# Side-chain swaps in a minibinder against Asp/Glu racemase

The target was an Asp/Glu racemase.

Target sequence: MMAARRRIGVMVPSTNTTCEADFQLVLPRSYTVHGQRLWLTNDALGEEGMLRMNGEIESGARYLATANVDAISYGCTTGSFFKGPGWDREMIDLIEHTAGVPAVATSPSVVEALRCFGAKRISVATPYPEWNNVRLRAYLEAQGFEVLNLEAEPTAAKSGNQGINDQDPSVVVEFASRACRPDADALLCSCTAWRSVEAVEEIERRIGKPVVSSNQASIWMTLRRLGHTEPITGFGRLLRSLTPAPVAA

Starting minibinder: MKAKDLGLDFEEAKKAFYAALDAYFYHYYKNGGKVNEESKAAKDFAEQALELLSDEDKKEHLKFLKSV

All structures and binding changes described here were computed, not observed in experiments.

## D22F+Y29R+K30R

Assessment of D22F+Y29R+K30R predicted poorer binding than for the starting design, which remained the reference. All three swaps lay in the binder's first helix. Asp22 had only grazed the target's Val134, Arg137 and Ala138, and Lys30 had rested on its Ala142. Binder Tyr29 had been far more engaged, touching target loop residues Phe82, Lys83 and Gly84 and helical residues Phe81, Arg135, Ala138 and Tyr139. The variant could not be placed reliably on the target. A flexible, charged arginine may have fitted poorly into that partly aromatic site, although no swap was isolated.

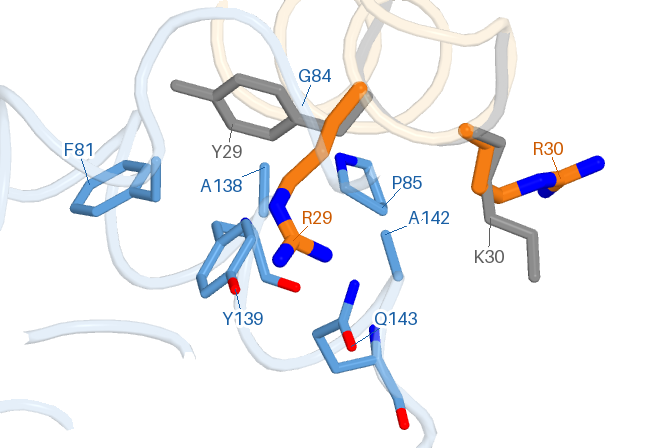
Y29R and K30R overlaid on the earlier design's pose near target Phe81, Tyr139 and Ala142, with old side chains gray, new ones orange and target residues blue. Throughout, dashed lines are the polar contacts of just the one model drawn; only those that persist from model to model count as bonds in the text.

## L21V+F25H+Y28F

Engineered into the reference, L21V+F25H+Y28F was predicted to loosen binding and was not kept. In the binder's first helix, Leu21 had brushed target Val134, Phe25 had lain against Val134, Arg135 and Ala138, and Tyr28 had met Lys83. The swaps shortened the first side chain, made the second more polar and removed the hydroxyl from the third. Without a trustworthy model of the new complex, their effects could not be separated.

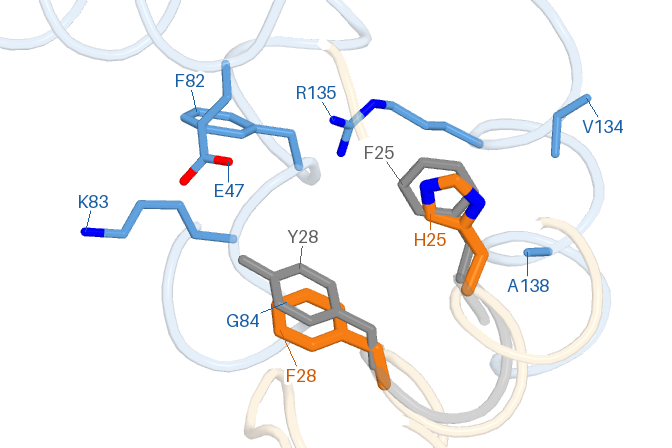
F25H and Y28F beside target Lys83, Val134, Arg135 and Ala138.

## L21A+Y26F+Y29R

Following L21A+Y26F+Y29R, the complex was computed to be less stable, and the reference stood. Alanine removed most of binder Leu21, while phenylalanine kept the ring with which Tyr26 had covered target Glu141 and Ala142. The new contacts were uncertain. Y29R had now appeared in two weakened variants, which cast suspicion on it without establishing it as the cause.

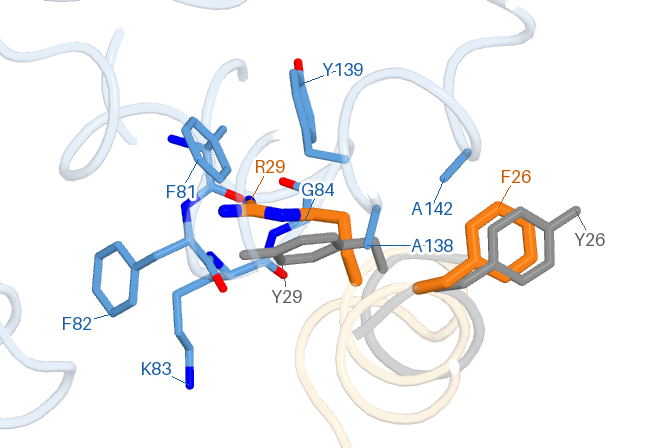
Y29R and Y26F superimposed on the earlier design's pose, near target Phe81, Phe82, Tyr139 and Ala142.

## D22M

For D22M, the prediction was essentially no change in binding, so the swap was not adopted. Methionine offered a longer, uncharged side chain where binder Asp22 had skimmed target Val134, Arg137 and Ala138, but no dependable binding geometry emerged. Removing the negative charge and adding flexible hydrophobic bulk was apparently not enough.

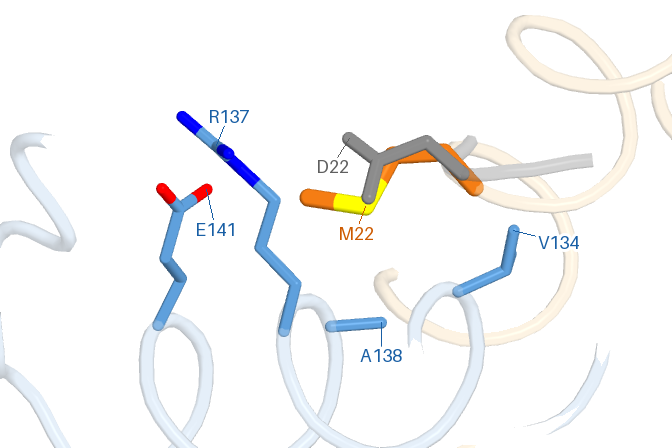
D22M facing target Val134, Arg137, Ala138 and Glu141.

## F25I

Evaluation of F25I suggested poorer binding, and the binder retained Phe25. Its ring had spread over target Val134, Arg135 and Ala138. Isoleucine is also hydrophobic, but it is smaller and branches near the backbone. Although the variant's placement was unresolved, this single swap implied that the helical surface needed the reach or flat face of a ring.

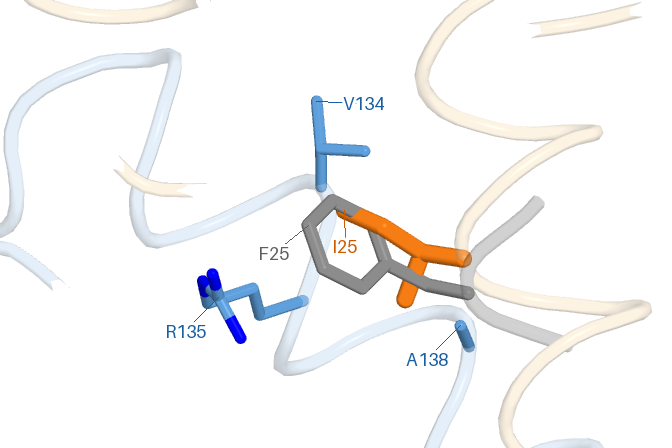
F25I next to target Val134, Arg135 and Ala138.

## V68A

Introduced into the reference, V68A roughly preserved predicted binding and was not carried forward. Val68, the binder's last residue, had made only glancing contact with target Glu47 and Arg135. The alanine could not be located with confidence, but so marginal a contact probably left little to lose.

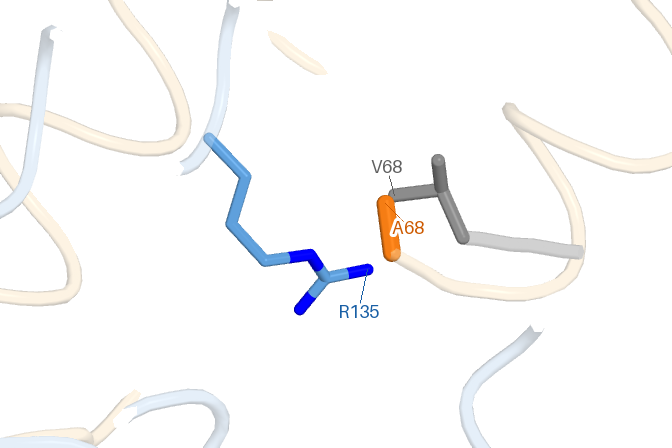
V68A near target Arg135.

## Y18F+F25V+Y28L

After Y18F+F25V+Y28L, the modelled complex was less stable, and the variant was set aside. Binder Tyr18, which had leaned on target Trp131 from the first helix, lost its hydroxyl. Positions 25 and 28 lost the rings that had met the target's Val134–Ala138 stretch and Lys83, respectively. No reliable arrangement was obtained. The result agreed with F25I, though it could not be assigned to F25V alone.

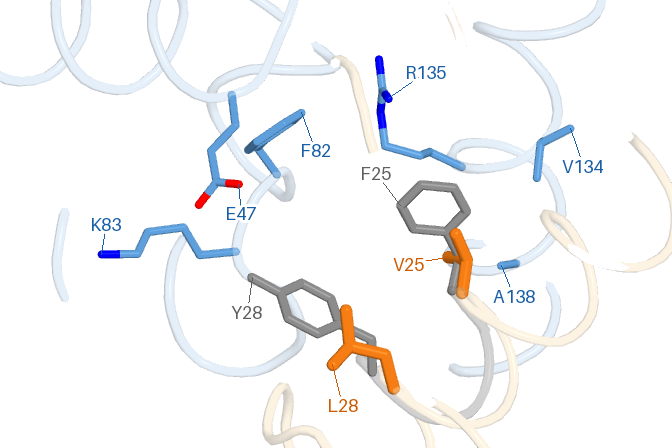
F25V and Y28L with target Phe82, Lys83, Val134, Arg135 and Ala138.

## Y29H

The predicted effect of Y29H was reduced binding, leaving the reference unchanged. Binder Tyr29 had bridged the target's Phe81–Gly84 segment and the helix bearing Ala138 and Tyr139. Histidine's contacts could not be established, but its smaller, more polar ring plausibly failed to span this site. Together with the Y29R variants, this pointed to a need for a large aromatic side chain.

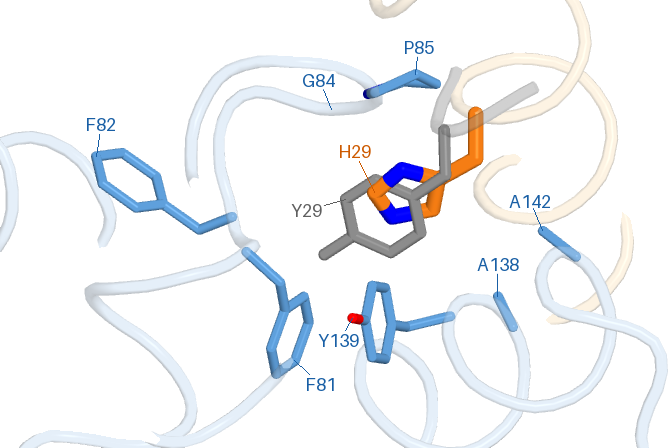
Y29H among target Phe81, Phe82, Gly84, Ala138 and Tyr139.

## L21H

Modelling L21H indicated poorer binding, and the swap was dropped. Binder Leu21 had touched target Val134 only lightly, so the lost contact hardly explained the result, and the variant's position was uncertain. A rigid, polar ring may have been ill suited to these nonpolar surroundings.

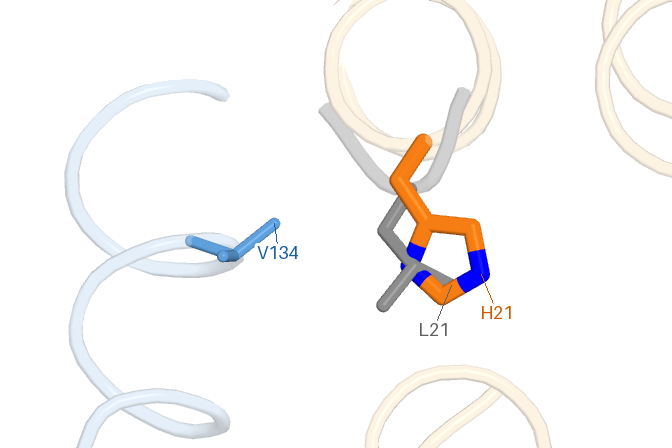
L21H beside target Val134.

## L21Q+Y28E+F64L

Built into the reference, L21Q+Y28E+F64L loosened predicted binding and was not retained. Glutamine placed a polar group near target Val134, and leucine replaced binder Phe64, which had contacted target Trp131 from the third helix. Glutamate at binder position 28 could in principle have paired with target Lys83, but no credible complex was available to show this. Any such benefit did not offset the combined cost.

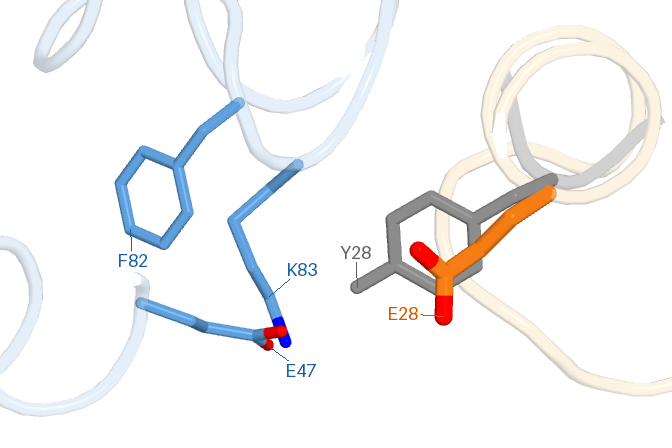
Y28E laid over the earlier design's pose, near target Glu47, Phe82 and Lys83.

## D22Y

Following D22Y, the complex was predicted to be far more stable, and this variant became the reference. Where the binder's aspartate had scarcely reached the target, Tyr22 settled against target Arg137, Ala138 and Glu141 and formed a hydrogen bond to Glu141. A tyrosine ring can cover alanine and the aliphatic stems of charged residues while its hydroxyl donates to a carboxylate. That combination probably explained why it achieved what methionine had not. The earlier D22F, accompanied by other swaps, did not test the hydroxyl separately.

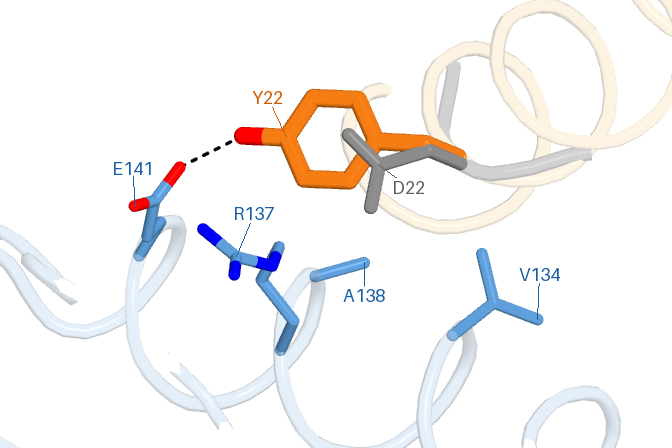
D22Y alongside target Val134, Arg137, Ala138 and Glu141.

## L21M

For L21M, the prediction was enhanced binding, and the variant took over as the reference. In the Tyr22 background, binder Leu21 had sat firmly against target Val134. Met21 only brushed that residue, while binder Phe64 gained contact with it. The benefit may therefore have been indirect, with the unbranched methionine letting its neighbours settle while remaining nonpolar, unlike the earlier histidine.

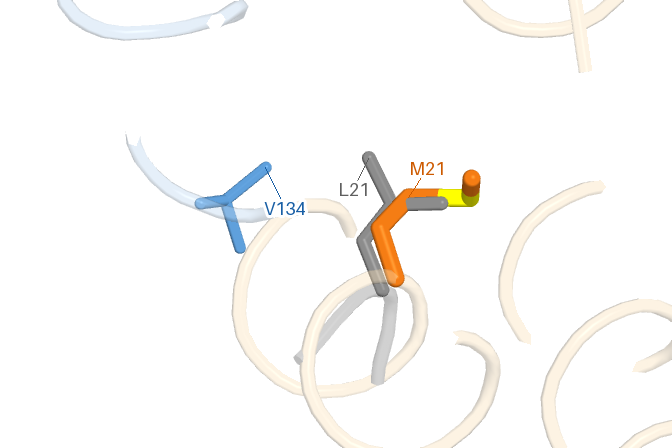
L21M near target Val134.

## F64H

Assessment of F64H suggested better binding, and it joined D22Y and L21M in the reference. Binder Phe64 had contacted target Trp131 and Val134, whereas His64 kept only Trp131. Meanwhile, Phe17, Met21 and Phe25 of the binder's first helix all gained contact with Trp131. The smaller ring may have allowed that helix to close around the tryptophan.

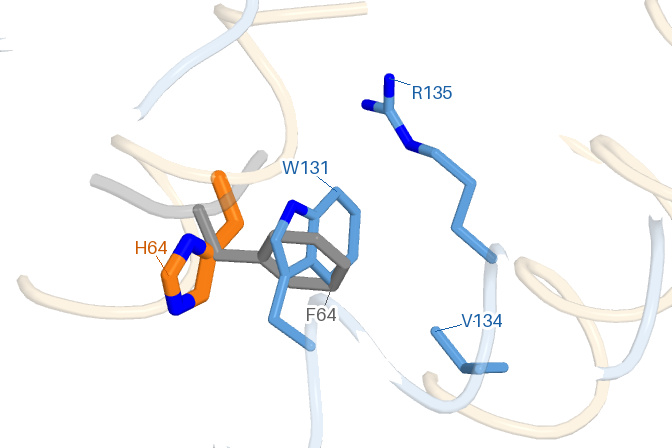
F64H with target Trp131, Val134 and Arg135.

## A23V+L53M+L62K

Engineered into the reference, A23V+L53M+L62K was predicted to tighten binding, and all three swaps were carried forward. They lay in the binder's first helix, a loop and the third helix, respectively. None of these positions touched the target consistently before or after, so the contacts did not explain the gain. An effect on the binder's own fold was possible, but no swap could be credited individually.

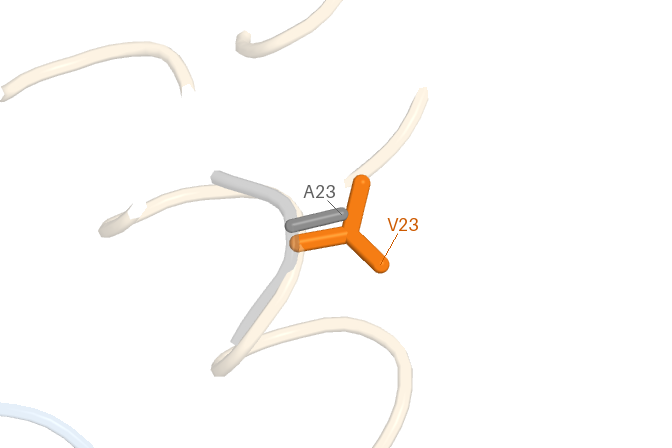
A23V, with no target residue close enough to be drawn.

## Y22Q

With Y22Q, the computed complex was less stable, and the reference kept its tyrosine. Binder Gln22 only skimmed target Val134, Arg137, Ala138 and Glu141, having lost both the close packing and the hydrogen bond to Glu141. Glutamine can donate hydrogen bonds, so that ability alone seemed insufficient without tyrosine's reach and rigid ring.

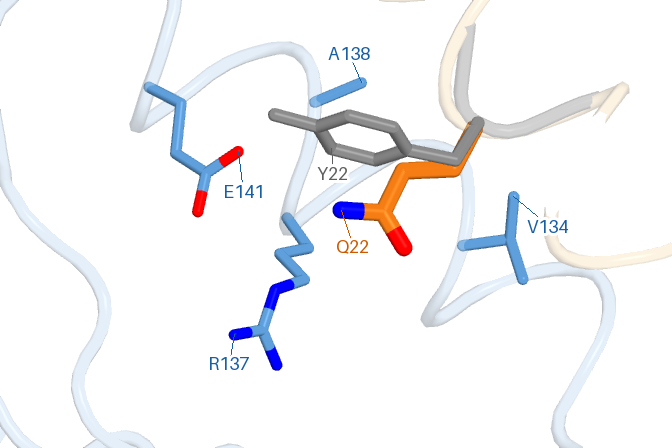
Y22Q facing target Val134, Arg137, Ala138 and Glu141.

## The resulting design and the target's preferences

The best design combined L21M+D22Y+A23V+L53M+L62K+F64H. It was predicted to bind far better than the starting design, with a confidently modelled interface.

Final sequence: MKAKDLGLDFEEAKKAFYAAMYVYFYHYYKNGGKVNEESKAAKDFAEQALELMSDEDKKEHKKHLKSV

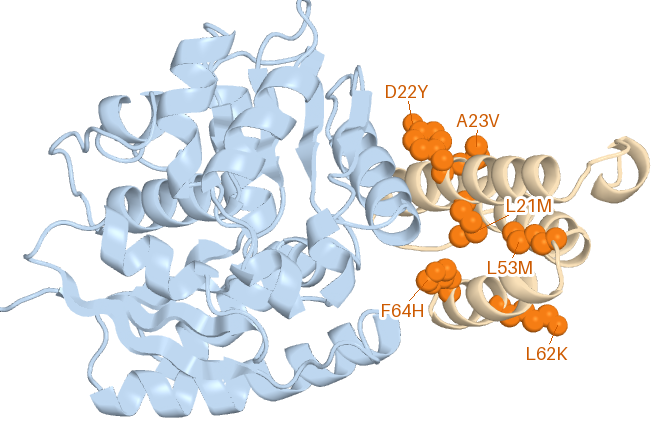
The whole final complex, with the target pale blue, the binder pale orange and side chains that differ from the start as orange spheres.

The predictions favored an interface carried by aromatic side chains along the binder's first helix. Tyr22, the source of the largest gain, supplied a ring over target Arg137 and Ala138 and a hydrogen bond to Glu141. Phe25 covered target Trp131, Val134 and Arg135. Tyr29 filled the site lined by target Phe81, Phe82 and Tyr139, and hydrogen-bonded to the Phe82 backbone.

Around target Trp131, the predictions favored flexible, nonpolar methionine at binder position 21 and compact histidine at 64, joined by Phe17, Tyr18 and Val68. Binder Tyr26, Tyr28 and Lys30 met target Glu141, Lys83 and Ala142, but like Tyr18 they were never varied alone, so their requirements remained open.

The choices to avoid, on these predictions, were histidine at binder positions 21 and 29, isoleucine at 25, and aspartate, methionine or glutamine in place of Tyr22. Arginine at 29 and valine or histidine at 25 were also suspect, though only from combined swaps.